Student: The target is a DUF4864 domain-containing protein from Methylobacteriaceae: MRAWSVLLLVLGLAGPAAADEAGRAAARAVIAKQAQALGRDDAQTAYEQAAPGIRELFPNADLFIGMVRNQYRPVYRHRSFVFGEARDTDAAGVVQSVAIQDEYGVDWTAEYSLARDADGQWRITGCRLTRAPGTRA

The starting minibinder is: MDDDVIDYNEDELREYAQYWREMSRQGRGQEAIEEAERRIAAGDNSPALKAYLEVAKYYLAQE

This is the structural model for those sequences.
Amino acid sequence: MRAWSVLLLVLGLAGPAAADEAGRAAARAVIAKQAQALGRDDAQTAYEQAAPGIRELFPNADLFIGMVRNQYRPVYRHRSFVFGEARDTDAAGVVQSVAIQDEYGVDWTAEYSLARDADGQWRITGCRLTRAPGTRA
Amino acid sequence: MDDDVIDYNEDELREYAQYWREMSRQGRGQEAIEEAERRIAAGDNSPALKAYLEVAKYYLAQE
């Protein structure tokens, strides 16, 4: 009777769900890295998190951070930045929701889309910023 | 108005970049800028269009 003394390896099978969770965690790390870089005006680090097609338009990091400052103000400056739900996409990408309170106390939802580039590194392929309905909480 | 949605994506920005390179290669950079300005004046508030215009002006100023 030695089966009941055997340590069950709870290391789950590395299935598709485990791989998806690792990808979602990597995607969140990219988003966090860009948001922190924007907060300290580290234009180069912020620019590096964007996908190649985004960088194709912006010839340098200073133009990129200028766009964020001028048109994505809640991402550039905020009181809080809280990860919400994430989902996988058909192209093996991720959509990650973020709840943002901007520097004026206004609530936003940011939906980041991310995919791996040719080197397998996660990059931000888009951002949809939606003002939350007018609750004052 | 309810301009509470700000949206851009990689495919849209890549298309703007490709369009600018083609127009610039033809010597039509100023024409491309004026077209974008007309669209904005006509009420196109797209963040991608505004970003494109700012970058196109940067490139033209380098000539």
């Amino acid at each position: 009777m030695r089966a009941w003394s055997v340590l069950l390896l709870v290391l789950g099978l590395a299935g598709p769900a485990a791989a998806d969770e690792a990808g979602r965690a990597a995607a969140r790390a990219v988003i966090a890295k860009q948001a922190q870089a924007l907060g300290r005006d580290d234009a180069q680090t912020a620019y590096e998190q964007a996908a190649p097609g985004i960088r194709e338009l912006f010839p340098n990091a200073d133009l990129f951070i200028g766009m964020v400052r001028n048109q994505y103000r809640p991402v550039y400056r905020h009181r809080s930045f809280v990860f919400g739900e994430a989902r996988d996409t058909d192209a093996a990408g991720v959509v990650q929701s973020v709840a943002i309170q901007d520097e004026y106390g206004v609530d936003w939802t940011a939906e980041y889309s991310l995919a791996r580039d040719a080197d397998g590194q996660w990059r931000i392929t888009g951002c949809r910023l939606t003002r939350a309905p007018g609750t004052r909480a | 108005m309810d301009d509470d949605v700000i949206d851009y994506n990689e495919d849209e920005l890549r298309e703007y970049a490709q369009y600018w390179r083609e127009m610039s290669r033809q010597g039509r950079g100023q024409e491309a800028i004026e077209e974008a300005e007309r669209r904005i004046a006509a009420g196109d508030n797209s963040p991608a269009l505004k970003a494109y215009l700012e970058v196109a002006k940067y490139y033209l100023a380098q000539e």

Tutor: Every structure and outcome here is a computed prediction, with no lab measurement behind it.

Student: What does the first step, D4Y in the binder, do?

Tutor: It is predicted to be neutral, so the starting design remains the parent, the best design so far. In the binder's opening loop, Tyr4 keeps the packing and backbone hydrogen bond that Asp4 makes with target Arg131. Its ring also reaches target Trp108, with no evident benefit.

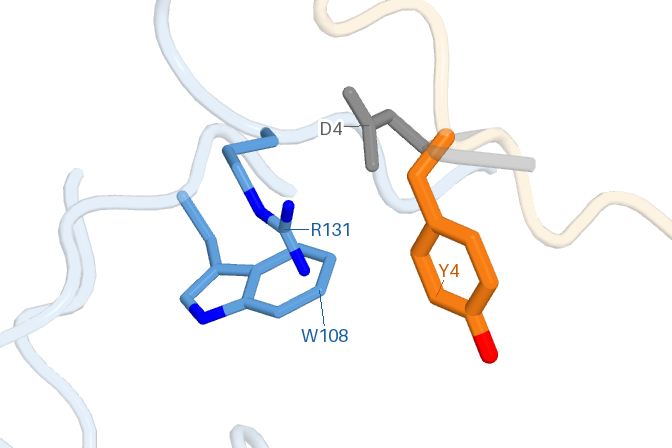
D4Y beside target Trp108 and Arg131, with the old side chain gray, the new one orange and target residues blue. These views use one predicted model apiece and draw its polar contacts as dashes; some don't hold up in repeat predictions, and the text doesn't count them.

Student: And P47V?

Tutor: That is predicted to boost binding, and it becomes the parent. Pro47, in the binder's third helix, only grazes target Gln71 and Tyr72, whereas valine rests against both and against Met67. Binder Asp7 also gains a backbone hydrogen bond to Tyr72, and binder Lys50 meets Gln71. The branched side chain probably fills this patch better.

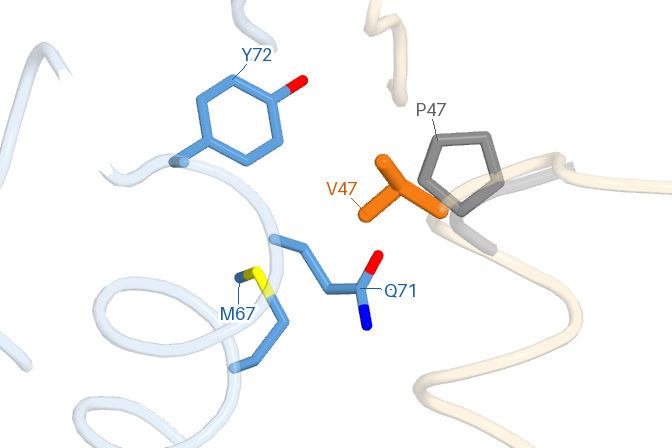
P47V with target Met67, Gln71 and Tyr72.

Student: What about R21L with Y59F?

Tutor: The pair ranks far worse and is dropped. In the parent, Arg21 in the first helix forms a salt bridge with target Glu56, and Tyr59 in the third lies against target Pro59. The variant cannot be placed reliably on the target. Losing the charge pair is a plausible cause, but neither replacement is tested alone.

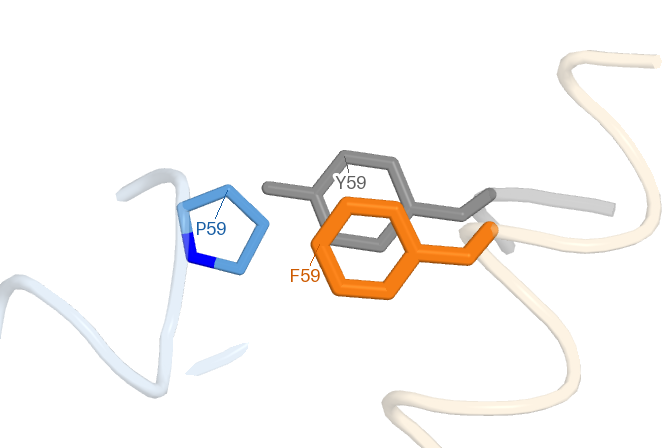
Y59F next to target Pro59.

Student: How does I6R fare?

Tutor: It is predicted to strengthen binding and is carried forward. On the binder's strand, Arg6 preserves isoleucine's packing and backbone hydrogen bonds with target Tyr72 and Leu129. It adds contact with target Trp108 and a hydrogen bond to the Gln71 backbone. That longer, polar-tipped reach seems to outweigh the loss of binder Tyr8's backbone bond to Tyr72.

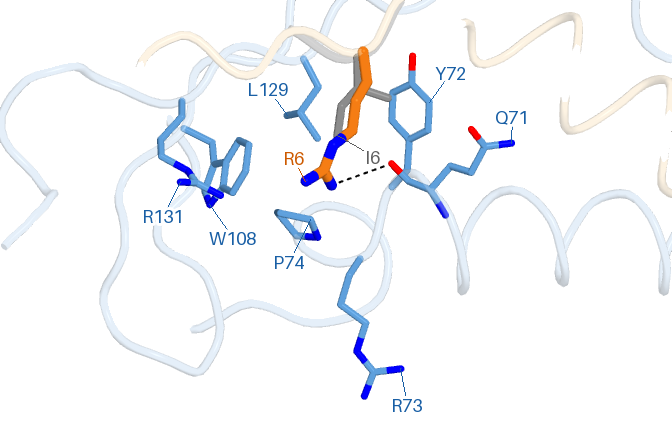
I6R among target Gln71, Tyr72, Trp108 and Leu129.

Student: What happens with A17K?

Tutor: It is predicted to weaken binding greatly, so Ala17 stays. This small first-helix residue sits against target Glu56 and Leu57. Lysine keeps the Leu57 contact and bonds to the Glu56 backbone, but the binder's strand loses hydrogen bonds to target Tyr72 and Cys127. The extra bulk may shift the whole binder.

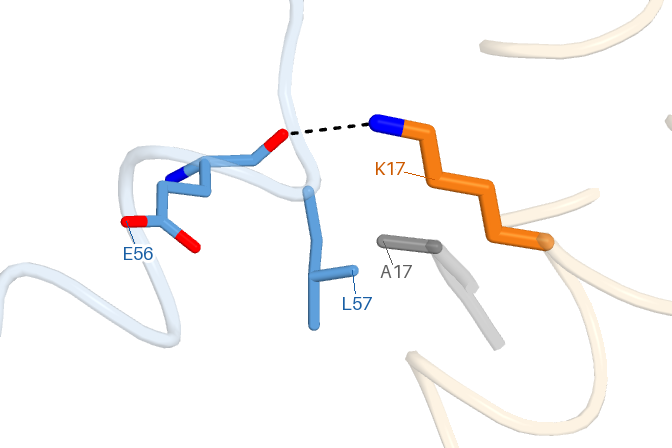
A17K beside target Glu56 and Leu57.

Student: And R6E?

Tutor: It ranks far worse, and the parent keeps arginine. Glutamate retains the backbone bonds to target Tyr72 and Leu129, but no longer packs against them or Trp108, and the Gln71 bond disappears. A shorter, negative side chain apparently suits this largely aromatic patch poorly.

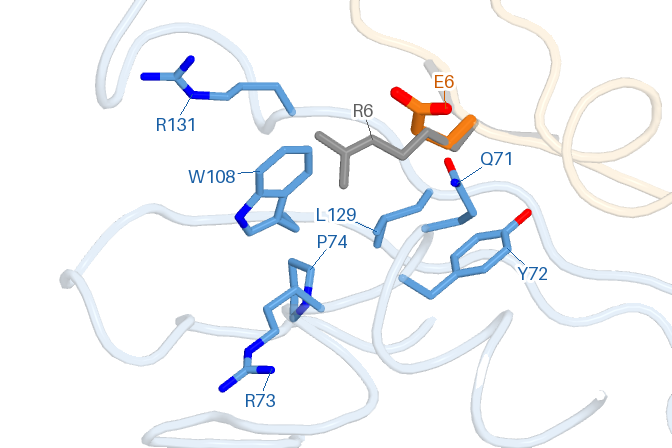
R6E with target Gln71, Tyr72, Trp108 and Leu129.

Student: What of L13K together with S46Q?

Tutor: This step is predicted to be highly damaging and is discarded. Leu13, in the binder's first helix, nestles against target Ile54 and Leu57, while loop residue Ser46 just brushes target Gln71. No dependable bound arrangement emerges for the variant. Putting a charge against that greasy surface is the likelier culprit, though the two effects cannot be separated.

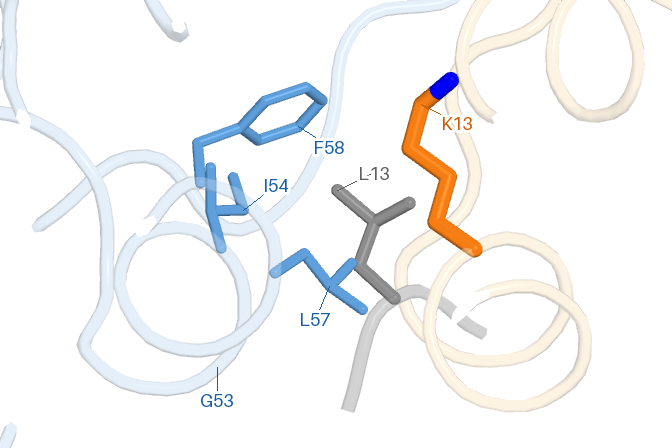
L13K near target Ile54, Leu57 and Phe58.

Student: How about Y58M?

Tutor: It is predicted to diminish binding sharply, so tyrosine stays. From the binder's third helix, Tyr58 covers target Pro59 and Leu63 and hydrogen-bonds to Asn60. Methionine hardly reaches the first two and has no hydroxyl for the third. Contacts gained elsewhere apparently fail to compensate.

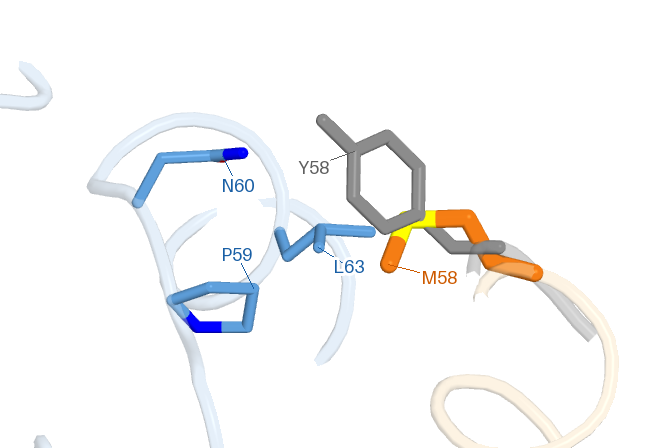
Y58M with target Pro59, Asn60 and Leu63.

Student: What does E10F do?

Tutor: The replacement is predicted to be strongly deleterious and is not kept. Glu10, early in the binder's first helix, fits among target Ala51, Gly53, Ile54 and Thr125. Its side chain bonds to the Gly53 backbone, and its backbone to that of Thr125. Phenylalanine retains only the Ile54 contact, suggesting that this niche needs a hydrogen-bond acceptor.

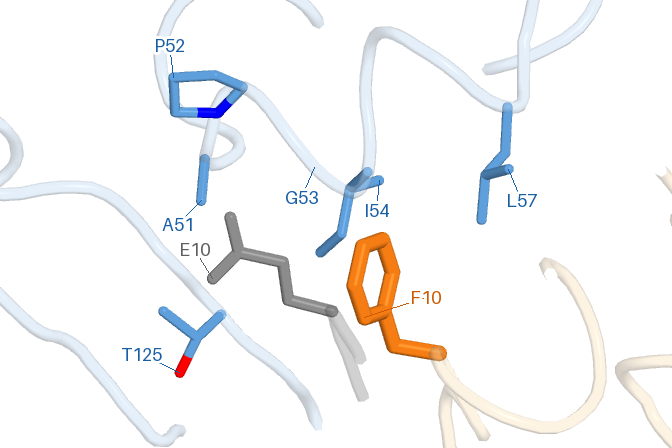
E10F among target Ala51, Gly53, Ile54 and Thr125.

Student: And R6I combined with A51I?

Tutor: Together they rank far worse, leaving the parent unchanged. Binder Ile6 gives up target Gln71 and Trp108. In the third helix, binder Ile51 keeps alanine's contact with target Phe58 and adds Met67, but binder Val47 and Val55 lose target Gln71 and Pro59, respectively. Undoing I6R probably costs something, and crowding at position 51 may add to it.

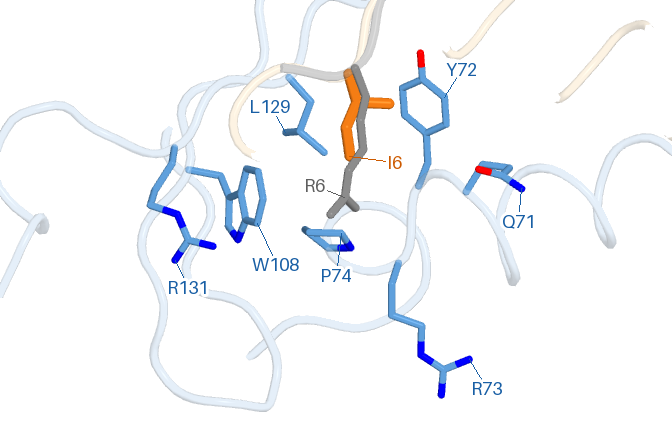
R6I beside target Gln71, Tyr72, Trp108 and Leu129.

Student: What is the outcome of E10D?

Tutor: It is predicted to weaken binding severely, so Glu10 remains. Aspartate has the same charge but is one carbon shorter. It loses the hydrogen bonds to target Gly53 and Thr125, and only skims the latter. Taken with E10F, this suggests that both reach and polar chemistry matter here.

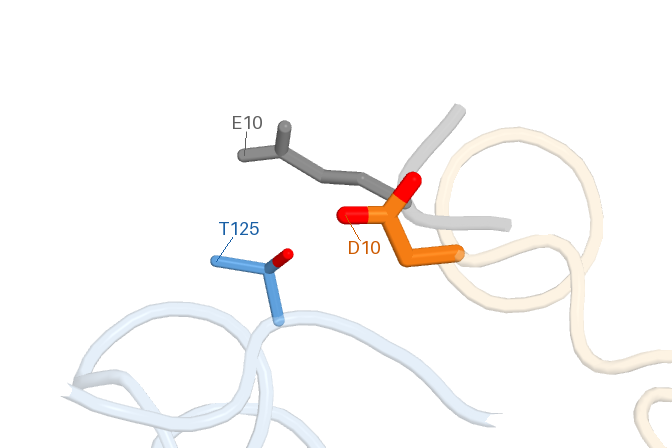
E10D near target Thr125, with the old binder overlaid on the new pose.

Student: What about L13Y with R14A?

Tutor: That pair is predicted to be very damaging and is set aside. In the binder's first helix, Tyr13 still meets target Ile54 and Leu57 and adds Phe58. Ala14, however, lacks arginine's salt bridge to target Glu56 and its close contact with Gly53. The lost bridge could explain the result, but so could tyrosine's bulk.

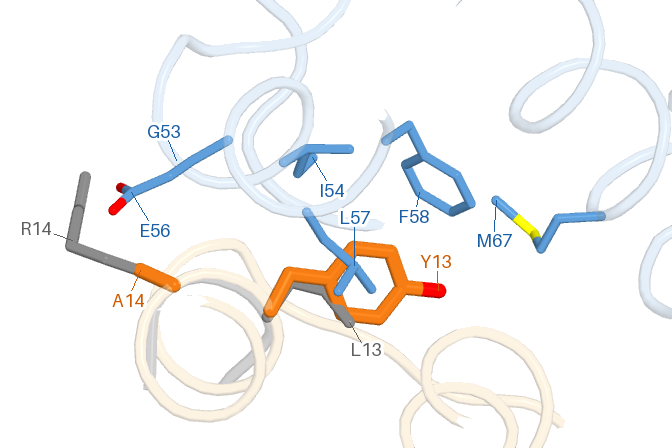
L13Y and R14A with target Gly53, Ile54, Glu56, Leu57 and Phe58.

Student: How do D2Y and Y8A fare together?

Tutor: They are predicted to be tolerated, ranking about level with the parent, which stays. Binder position 2, in a loop, has no lasting target contact either way. On the strand, Ala8 sheds tyrosine's packing against target Ile54, Met67, Tyr72, Gly126 and Cys127, yet keeps the backbone bond to Cys127 and gains one to Tyr72. Backbone pairing may matter more here than the ring.

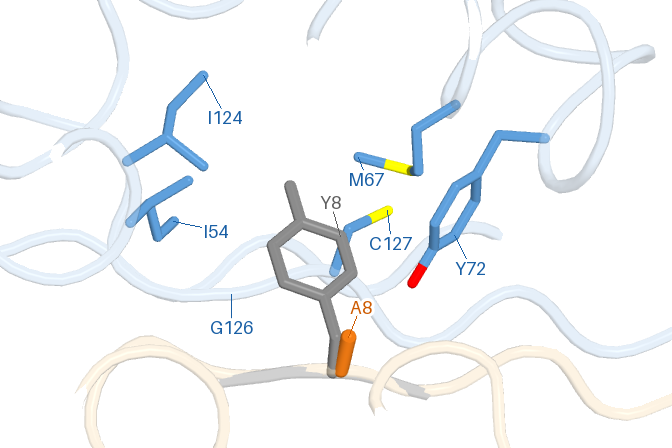
Y8A among target Ile54, Met67, Tyr72, Gly126 and Cys127.

Student: And D7N with K50E?

Tutor: This step ranks worse and is not adopted. On the binder's strand, Asn7 still touches target Arg128 but cannot form aspartate's salt bridge with it. In the third helix, Glu50 contacts target Gln71 as lysine does. The missing charge pair is a reasonable suspect, although the charge reversal at position 50 may contribute.

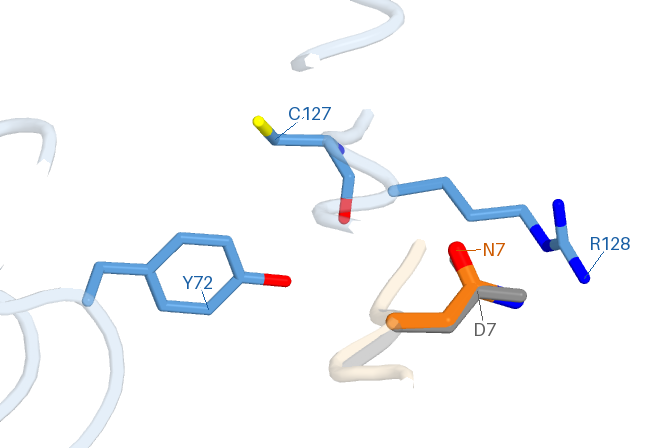
D7N beside target Tyr72, Cys127 and Arg128.

Student: What comes of Y19H with Y59R?

Tutor: The combination is predicted to be beneficial and becomes the parent. Binder position 19, in the first helix, makes no consistent target contact before or after. Binder Arg59 leans on target Pro59, as tyrosine does. The contacts do not explain the gain, and neither replacement can take sole credit.

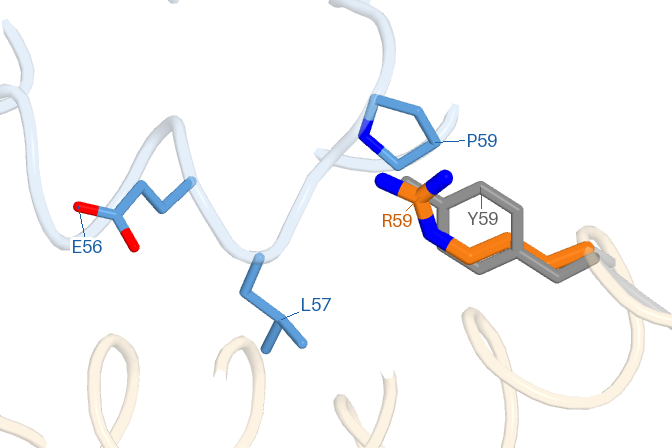
Y59R near target Glu56, Leu57 and Pro59.

Student: What about D7E?

Tutor: It is predicted to be neutral, so the parent keeps Asp7. Glutamate preserves the salt bridge with target Arg128 and the backbone bond to target Tyr72. Unlike binder position 10, this strand site seems to accept an acid of either length.

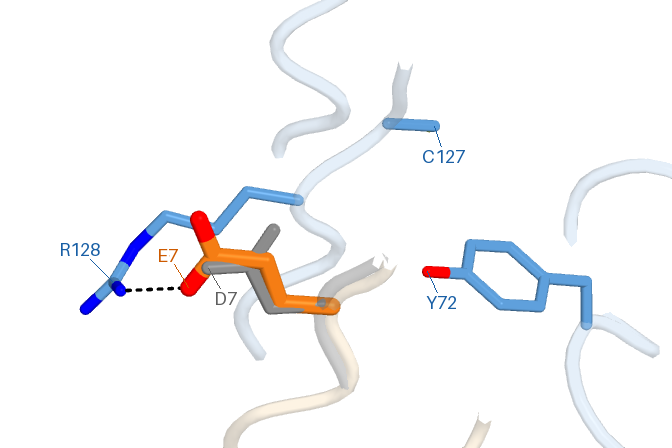
D7E with target Tyr72, Cys127 and Arg128.

Student: Which design is best overall?

Tutor: The one carrying I6R, Y19H, P47V and Y59R. It ranks far better than the start, and its interface is predicted with confidence. Its sequence is: MDDDVRDYNEDELREYAQHWREMSRQGRGQEAIEEAERRIAAGDNSVALKAYLEVAKYRLAQE

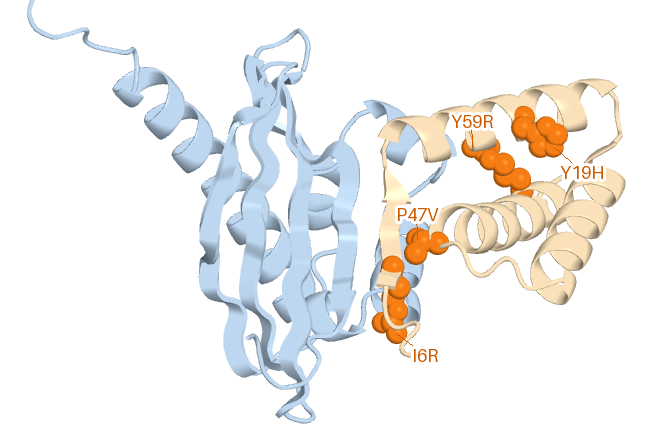
The final complex, with the target pale blue, the binder pale orange and side chains that differ from the start as orange spheres.

Student: So what does this target want from a binder?

Tutor: The predictions favor an extended segment whose backbone, at binder positions 4, 6 and 8, pairs with target Arg131, Leu129 and Cys127. Along it, they prefer arginine at 6, lying against target Tyr72 and Trp108, and probably an acid at 7 facing target Arg128. Side chains at 4 and 8 look more negotiable.

In the first helix, they favor glutamate at 10 to reach the backbone of target Gly53, and a small residue at 17. Paired replacements suggest, less firmly, keeping Leu13 against target Ile54 and Leu57, and Arg14 and Arg21 beside target Glu56. In the third helix, they favor valine at 47 against target Gln71 and Tyr72, and tyrosine at 58 across target Pro59, Asn60 and Leu63.

They argue against glutamate at binder position 6, a shorter acid or an aromatic ring at 10, lysine at 17 and methionine at 58, and more tentatively against charge at 13 or added bulk at 51.